# Nanobody substitutions against an HTH cro/C1-type domain

The target was an HTH cro/C1-type domain-containing protein from the Microgenomates group.

Target sequence: MNNKIKWVSHEKLKSDLMKDPEFRREYDALQPEFEIAEQIIKARIERKISQAELAKRMKTGQAVVSRLEGANGSPSLALLKRLARALGIKLQLTIQ

Starting nanobody, numbered sequentially: EVQLVESGGGLVQAGGSLRLSCVASGITPLSLFMAWYRQPPGNERDWVATILGSSTLYADSVKGRFTVSRDNAKNTLYLQMNSLEPEDTATYYCWDVIRDIWGQGTLVTVSS

Computed backbone of the complex, before any changes:
Amino acid sequence: MNNKIKWVSHEKLKSDLMKDPEFRREYDALQPEFEIAEQIIKARIERKISQAELAKRMKTGQAVVSRLEGANGSPSLALLKRLARALGIKLQLTIQ
Amino acid sequence: EVQLVESGGGLVQAGGSLRLSCVASGITPLSLFMAWYRQPPGNERDWVATILGSSTLYADSVKGRFTVSRDNAKNTLYLQMNSLEPEDTATYYCWDVIRDIWGQGTLVTVSS
């Protein structure tokens, strides 16, 4: 079985799904959680640490990190601060 | 790292039903944004269904016959397939859209 990247275009899928108004409303409402999840995943992988190691640095459970990376819920600001310290990154909020 | 595993495929006669399952490895919860795709033999992959939170969306070819759902207690994504047709024959894959990971696939064969 071939695992080439041309299975599906992420942009194509999102573009097609966003044509549905109800789906778009739910996606837009959850977009901050998606951005947080994507940035956490990127930052962790760039530093070559596991979910377990990140959780250890944050003094929390691996399930908490896993939920963050799955966009499963709204993290507290306190949790995000601990994550930023554990990864050595700076939190910034952009409102447009 | 997280891996997805599909199961529930098999051989079924036209008009029959199957339920596919997709689980993430370990204790990792499935992301809020999941999809089902299928690849018919000798053809390109086709989108089947998507679930985002409580919202679901289906390809026209399966609308009314397939239902995507999730059981958070079991950390499992389901695809209930009813009124199966030979054209539904394919390898079915689940996709965690947020983590951008795919399962290995499960084969569904619908005989006439």

All structures and binding effects described here were computed, not measured.

## Mutant 1

The binder substitutions were serine 55 to isoleucine and leucine 57 to tyrosine in CDR2, and isoleucine 98 to phenylalanine in CDR3. The original residues had, respectively, hydrogen-bonded to target Glu26, contacted Leu17 and Asp20, and rested against Phe34. The combination was predicted to be strongly deleterious. No reliable binding mode emerged, leaving the cause unresolved and the starting design as the running best.

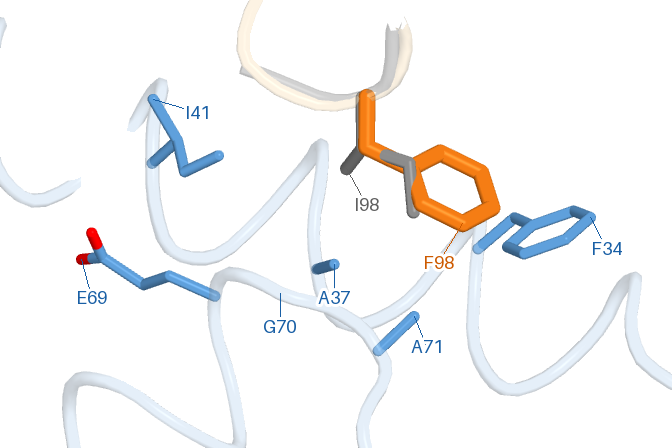
Isoleucine 98 to phenylalanine, overlaid on the earlier pose near target Phe34 and Ile41 (old side chain gray, new orange, target blue). Here and below, any dashes link polar atoms that lie close in one sampled model; the text counts only contacts that most of the models share.

## Mutant 2

This mutant combined serine 31 to aspartate (CDR1), serine 55 to aspartate, arginine 99 to phenylalanine and aspartate 100 to asparagine (both CDR3). These positions had contacted target Gly70, Glu26, the Ser66 backbone and His10, respectively. A strongly deleterious effect was predicted, and the complex could not be modelled confidently. Aspartate at 55 may have been repelled by Glu26.

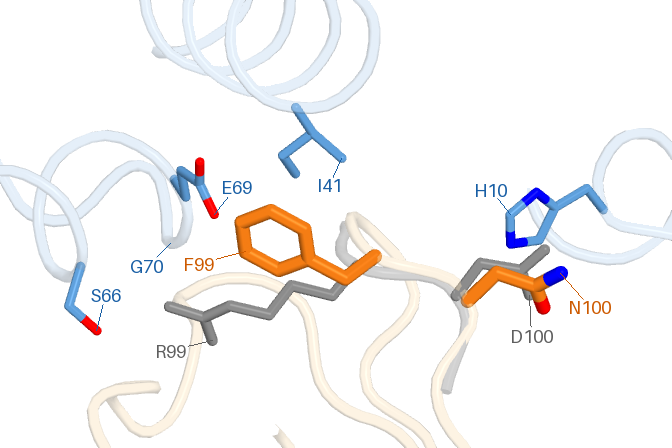
Arginine 99 to phenylalanine and aspartate 100 to asparagine, overlaid on the earlier pose near target His10 and Ser66.

## Mutant 3

Serine 55 to tyrosine was paired with valine 97 to tyrosine. The serine had bonded to target Glu26, while the CDR3 valine only grazed His10 and Leu13. The pair was predicted to be beneficial and became the running best. Binder Tyr55 hydrogen-bonded to target Asp20 and lay against Glu22, Phe23 and Glu26, while binder Tyr97 packed against His10 and Leu13 and hydrogen-bonded to His10. The larger rings probably covered surface that the small residues could not reach.

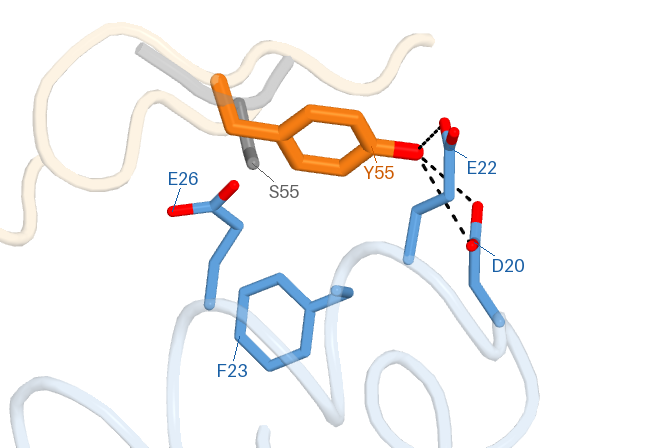
Serine 55 to tyrosine, with target Asp20, Glu22, Phe23 and Glu26.

## Mutant 4

The substitutions were isoleucine 27 to asparagine (CDR1), serine 31 to glutamate, tyrosine 97 to glutamine and arginine 99 to lysine. The outgoing residues had touched target Gln62 and Ala63, Gly70, His10 and Leu13, and Ser66, respectively. Together they were predicted to be highly deleterious. The binder's placement became uncertain, perhaps partly through loss of the ring at 97.

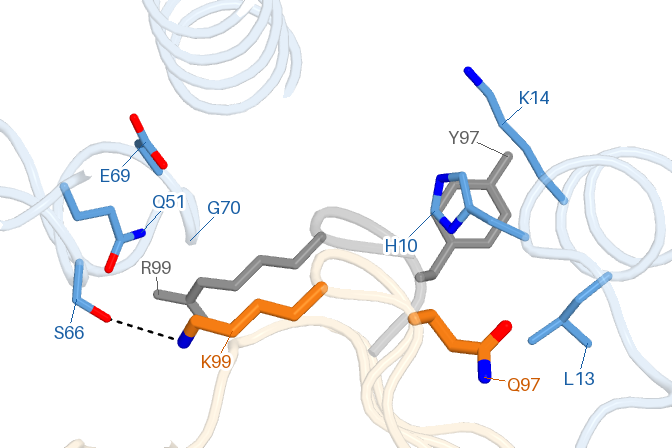
Tyrosine 97 to glutamine and arginine 99 to lysine, with target His10, Leu13 and Ser66.

## Mutant 5

Leucine 32 to phenylalanine and leucine 52 to proline accompanied tyrosine 97 to glutamine. Position 32 in CDR1 had a backbone hydrogen bond to target Gly70, position 52 in CDR2 contacted Phe23, Glu26, Tyr27 and Phe34, and position 97 engaged His10. The set was predicted to be strongly deleterious, yielding no dependable complex. Proline may have distorted CDR2 and withdrawn it from the aromatic patch.

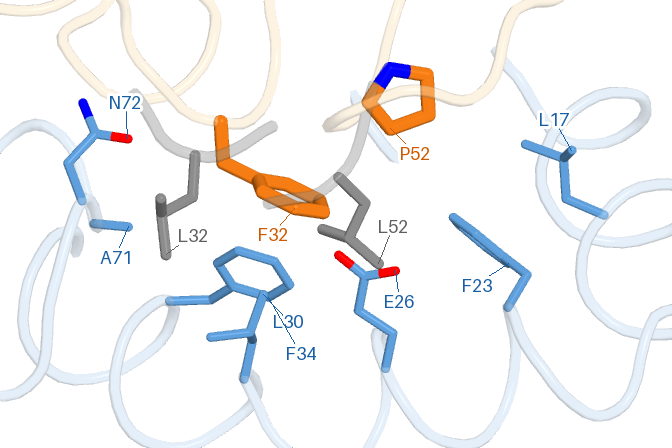
Leucine 32 to phenylalanine and leucine 52 to proline, with target Phe23, Phe34 and Ala71.

## Mutant 6

This mutant carried threonine 28 to glycine, threonine 50 to phenylalanine, tyrosine 97 to aspartate and isoleucine 98 to tryptophan. Position 28 had brushed target Gln51 and Ser66; the others had packed against Leu17, His10 and Leu13, and Phe34, respectively. The predicted effect was severely deleterious, with no trustworthy pose. Crowding at 50 or 98, or a charge beside Leu13, could have contributed.

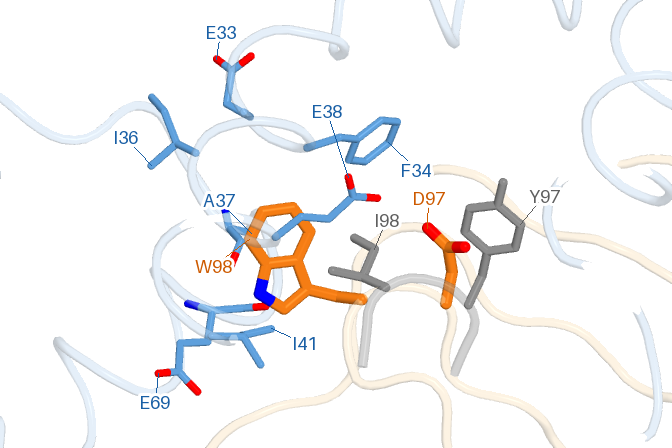
Isoleucine 98 to tryptophan and tyrosine 97 to aspartate, overlaid on the earlier pose near target Phe34 and Glu38.

## Mutant 7

Phenylalanine 33 to leucine was combined with tyrosine 55 to arginine. The CDR1 phenylalanine had contacted target Leu17, Phe23, Tyr27 and Phe34, and the tyrosine had bonded to Asp20. The pair was predicted to be neutral and was not retained. Binder Leu33 reached only Tyr27, whereas binder Arg55 formed salt bridges with Glu22 and Glu26. Charge pairing may have offset the lost packing.

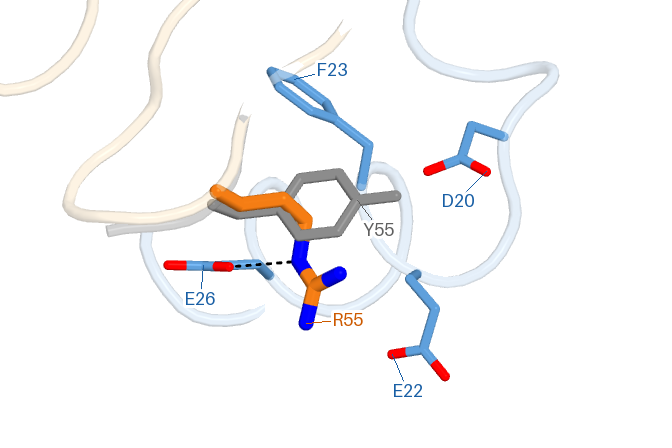
Tyrosine 55 to arginine, with target Glu22, Phe23 and Glu26.

## Mutant 8

Leucine 32 to proline and leucine 52 to lysine altered residues that had met the target's Gly70 loop and aromatic patch, respectively. They were predicted to be strongly deleterious, and no convincing binding mode remained. Proline lacks a backbone amide hydrogen and may have disrupted pairing with Gly70, while lysine would bring charge to a largely hydrophobic surface.

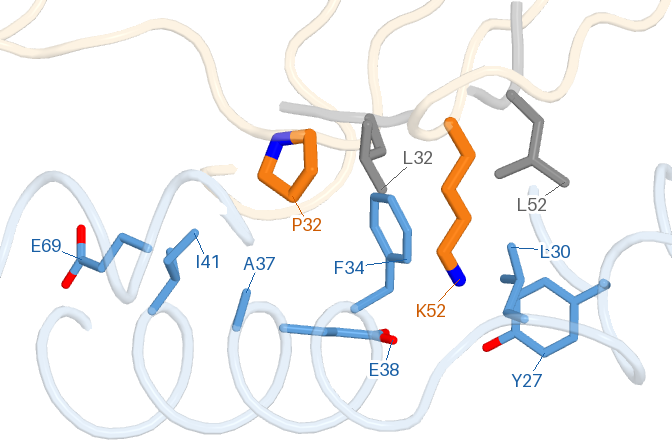
Leucine 52 to lysine and leucine 32 to proline, with target Tyr27, Leu30 and Phe34.

## Mutant 9

The substitutions were isoleucine 27 to leucine, proline 29 to serine and leucine 57 to tyrosine. The earlier residues had contacted target Gln62 and Ala63, Ser66 and Arg67, and Asp20 and Phe23, respectively. This mutant, predicted to be beneficial, became the running best. Binder Ser29 hydrogen-bonded to target Ser66 through both backbone and side chain, and binder Tyr57 packed against Leu17 and Phe23 and bonded to Glu22. These polar contacts plausibly helped. Tyr57 alone therefore seemed unlikely to explain mutant 1.

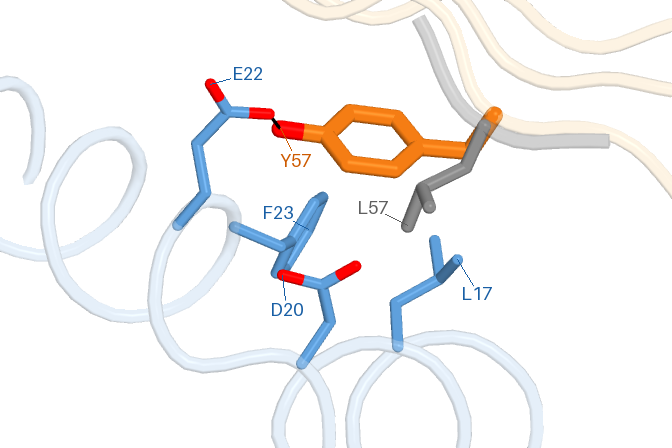
Leucine 57 to tyrosine, with target Leu17, Glu22 and Phe23.

## Mutant 10

Leucine 27 to isoleucine, phenylalanine 33 to leucine, tyrosine 97 to phenylalanine and aspartate 100 to asparagine were introduced together. Position 27 had touched target Gln62, position 33 the hydrophobic patch, and the others His10. The prediction was deleterious. Binder Leu33 lost target Leu13, Leu17 and Phe34, while binder Phe97 packed more widely but no longer bonded to the His10 backbone. Either loss could have mattered.

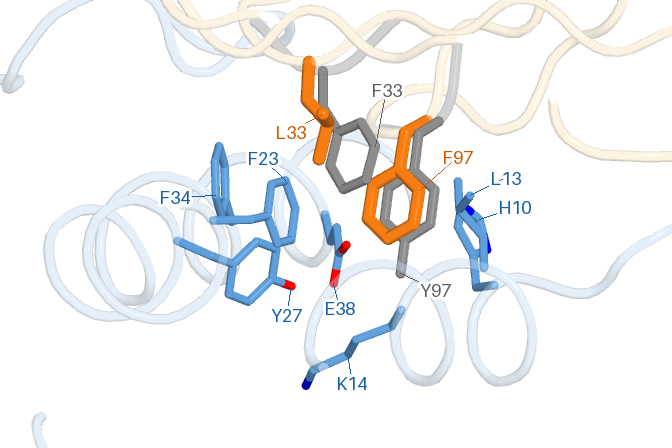
Tyrosine 97 to phenylalanine and phenylalanine 33 to leucine, with target His10, Leu13 and Tyr27.

## Mutant 11

This mutant combined serine 31 to leucine, alanine 35 to glycine, tyrosine 57 to isoleucine and isoleucine 98 to tyrosine. Position 35 had skimmed target Leu13, while 31, 57 and 98 had contacted Gly70, Phe23 and Phe34, respectively. It was predicted to be highly deleterious and could not be placed reliably. As in mutants 1 and 6, an aromatic ring at 98 may have been too bulky.

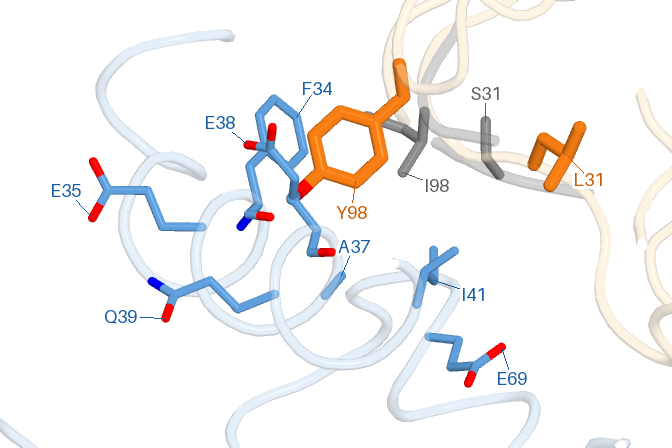
Isoleucine 98 to tyrosine and serine 31 to leucine, with target Phe34, Glu38 and Glu69.

## Mutant 12

The substitutions were leucine 27 to isoleucine, leucine 32 to asparagine, leucine 52 to methionine and serine 54 to lysine. The leucines had met target Gln62, the Gly70 loop and the aromatic patch, respectively; the serine had no persistent contact. A beneficial effect was predicted, making this the running best. Binder Asn32 kept the Gly70 bond and added hydrogen bonds to Ala71 and Asn72. Binder Ile27 and Met52 preserved their predecessors' contacts, and Lys54 made no lasting ones. Asparagine's fit to the loop was thus the likeliest, though unisolated, explanation.

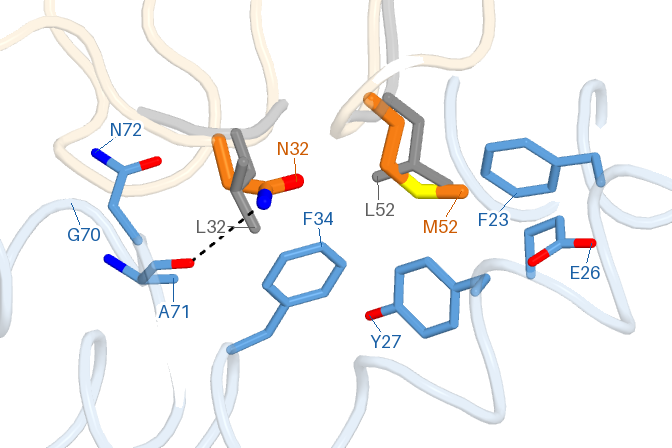
Leucine 52 to methionine and leucine 32 to asparagine, with target Phe23, Phe34, Ala71 and Asn72.

## Mutant 13

Phenylalanine 33 to valine and tyrosine 55 to isoleucine replaced rings that had contacted target Leu13, Phe23, Tyr27 and Phe34, and Glu26, respectively. The pair was predicted to be deleterious. Binder Ile55 still touched Glu26, but Val33 retained only Phe34, suggesting that valine was too short to span the patch.

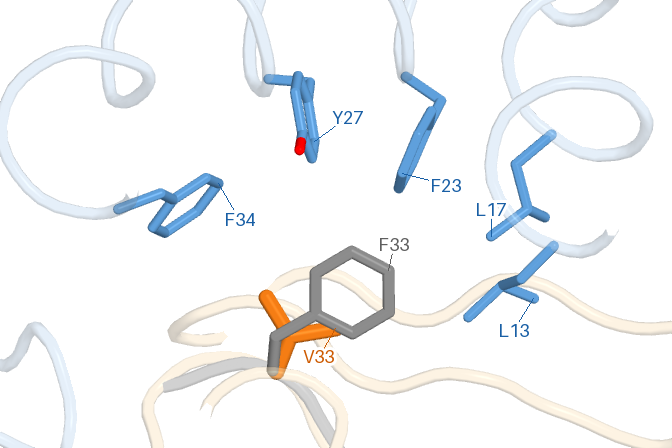
Phenylalanine 33 to valine, with target Leu13, Phe23, Tyr27 and Phe34.

## Mutant 14

Phenylalanine 33 to proline, tyrosine 57 to asparagine and isoleucine 98 to valine affected residues lying against the target's hydrophobic patch, including Phe23 and Phe34. The predicted outcome was strongly deleterious, with the pose left uncertain. Shrinking all these side chains probably removed too much nonpolar surface.

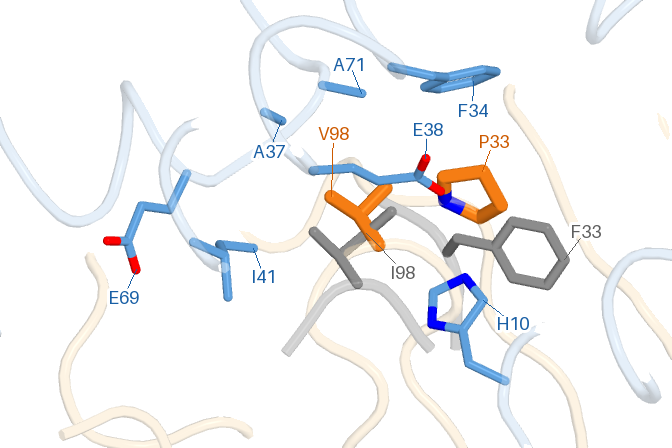
Isoleucine 98 to valine and phenylalanine 33 to proline, with target Phe34, Ala37 and Ile41.

## Mutant 15

Serine 31 to glutamine and tyrosine 55 to arginine changed positions that had touched target Gly70 and Glu26. They were predicted to be deleterious. Binder Gln31 bonded to the Glu69 backbone and Arg55 paired with Glu22 and Glu26, but binder Asn32 lost its bond to Asn72. Exposed salt bridges compete with water and may have added little, although the contacts did not clearly explain the result.

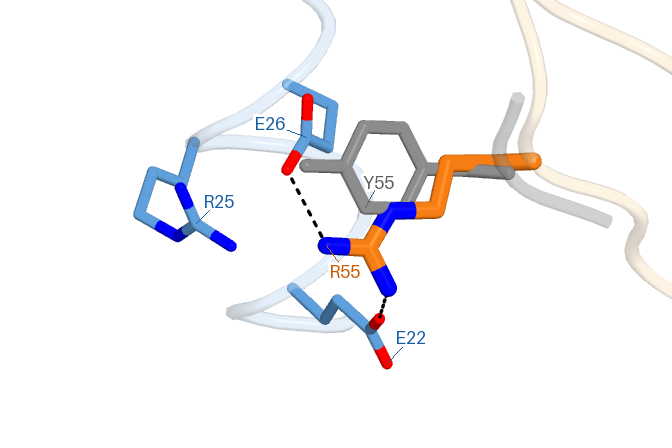
Tyrosine 55 to arginine, with target Glu22, Arg25 and Glu26.

## Mutant 16

This mutant carried threonine 28 to leucine, tryptophan 95 to phenylalanine and isoleucine 98 to valine. The threonine had been peripheral, the CDR3 tryptophan had covered target Val8, His10 and Leu13, and the isoleucine had met Phe34. The combination was predicted to be deleterious. Binder Val98 still touched Phe34, but Phe95 kept only His10, so the smaller ring probably left a gap.

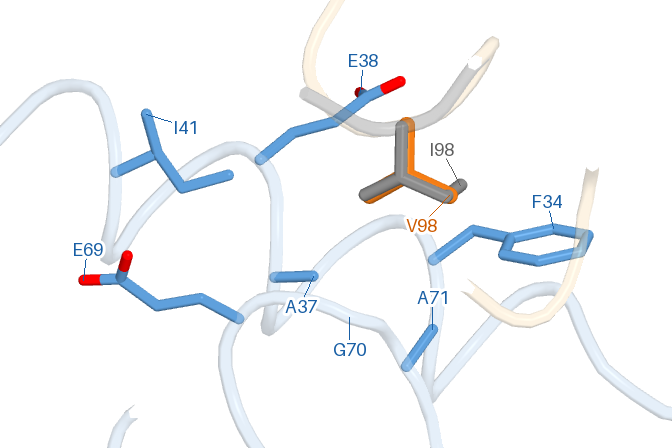
Isoleucine 98 to valine, with target Phe34, Ala37 and Ile41.

## Mutant 17

The substitutions were phenylalanine 33 to leucine, threonine 50 to serine, tyrosine 55 to lysine and tyrosine 97 to arginine. The previous residues had engaged the target's hydrophobic patch, Leu17, Glu26 and His10, respectively. A deleterious effect was predicted. Binder Lys55 paired with target Glu22, but Leu33, Ser50 and Arg97 all lost packing, which the salt bridge apparently could not replace.

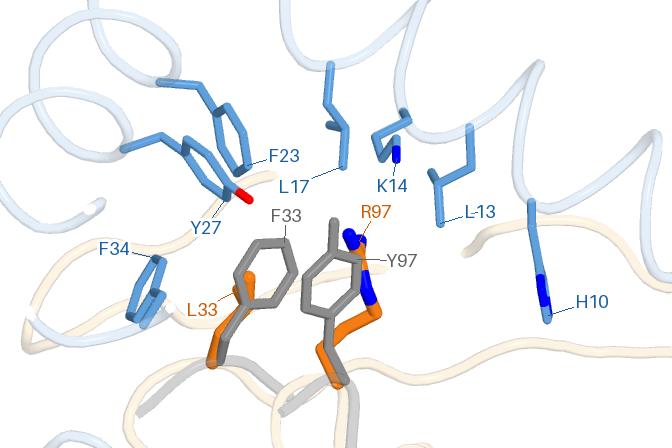
Phenylalanine 33 to leucine and tyrosine 97 to arginine, with target His10, Leu13, Tyr27 and Phe34.

## Mutant 18

Serine 29 to proline and methionine 52 to leucine, both reversions, accompanied aspartate 100 to asparagine. These positions had engaged target Ser66, the aromatic patch and His10, respectively. The set was predicted to be deleterious. Binder Leu52 and Asn100 kept the same partners, whereas Pro29 packed against Ser66 and Arg67 without hydrogen bonding, pointing to those lost bonds as a likely cause.

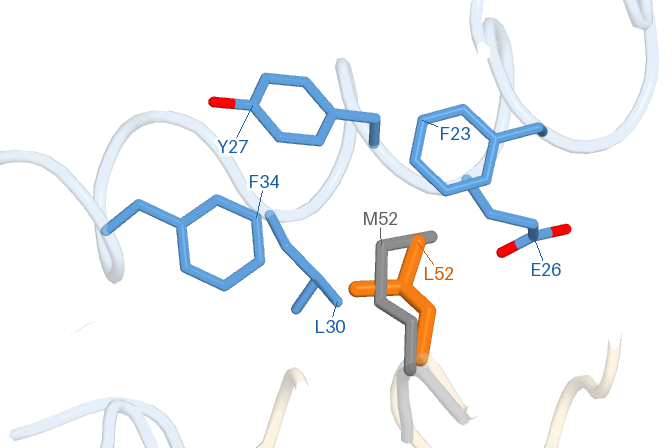
Methionine 52 to leucine, with target Phe23, Tyr27, Leu30 and Phe34.

## Mutant 19

Threonine 50 to isoleucine, tyrosine 57 to arginine and arginine 99 to leucine replaced residues contacting target Leu17, Phe23 and the Ser66 backbone, respectively. The mutant was predicted to be deleterious. Binder Ile50 packed more widely, Arg57 traded Phe23 for a salt bridge with Asp20, and Leu99 met Ile41 instead of Ser66. The lost ring contact and hydrogen bond may have outweighed these gains.

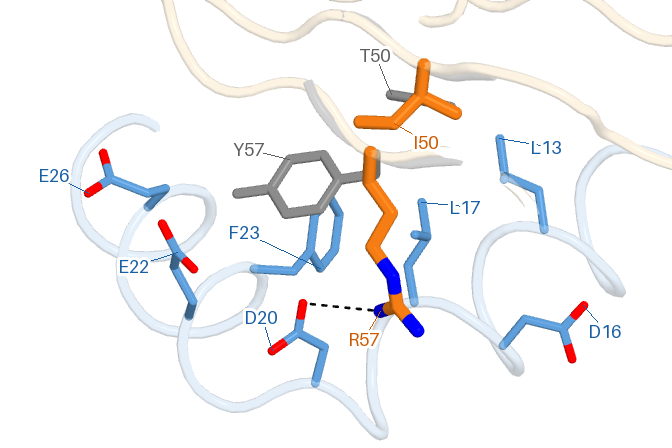
Tyrosine 57 to arginine and threonine 50 to isoleucine, with target Leu13, Leu17, Asp20 and Phe23.

## Final design and target preferences

Mutant 12 was the overall best, with a confidently modelled interface and far better predicted binding than the start. It carried Ser29, Asn32, Met52, Lys54, Tyr55, Tyr57 and Tyr97.

Final sequence: EVQLVESGGGLVQAGGSLRLSCVASGITSLSNFMAWYRQPPGNERDWVATIMGKYTYYADSVKGRFTVSRDNAKNTLYLQMNSLEPEDTATYYCWDYIRDIWGQGTLVTVSS

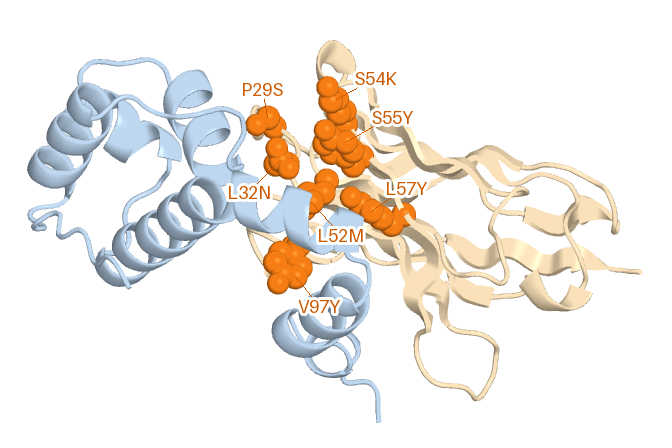
The final complex, with target in pale blue, binder in pale orange and side chains differing from the start as orange spheres.

The predictions favored broad hydrophobic coverage of the target's helices. Binder Phe33 and Met52 covered target Phe23, Tyr27 and Phe34, supported by Tyr57 on Phe23 and a medium-sized aliphatic residue, Ile98, on Phe34. Binder Trp95 and Tyr97 supplied large rings against target His10 and Leu13, flanked by framework Tyr37, Trp47 and Trp102. Along target Ser66 and the Gly70 to Asn72 loop, hydrogen-bonding residues were preferred: binder Ser29, Asn32 and Arg99.

The predictions generally disfavored smaller residues at binder positions 33 and 95, aromatics at 98, nonaromatic residues at 97, and proline at 32, 33 or 52. Trading tyrosine at 55 or 57 for salt bridges brought no predicted gain. Because substitutions always came in groups, these preferences remained inferences.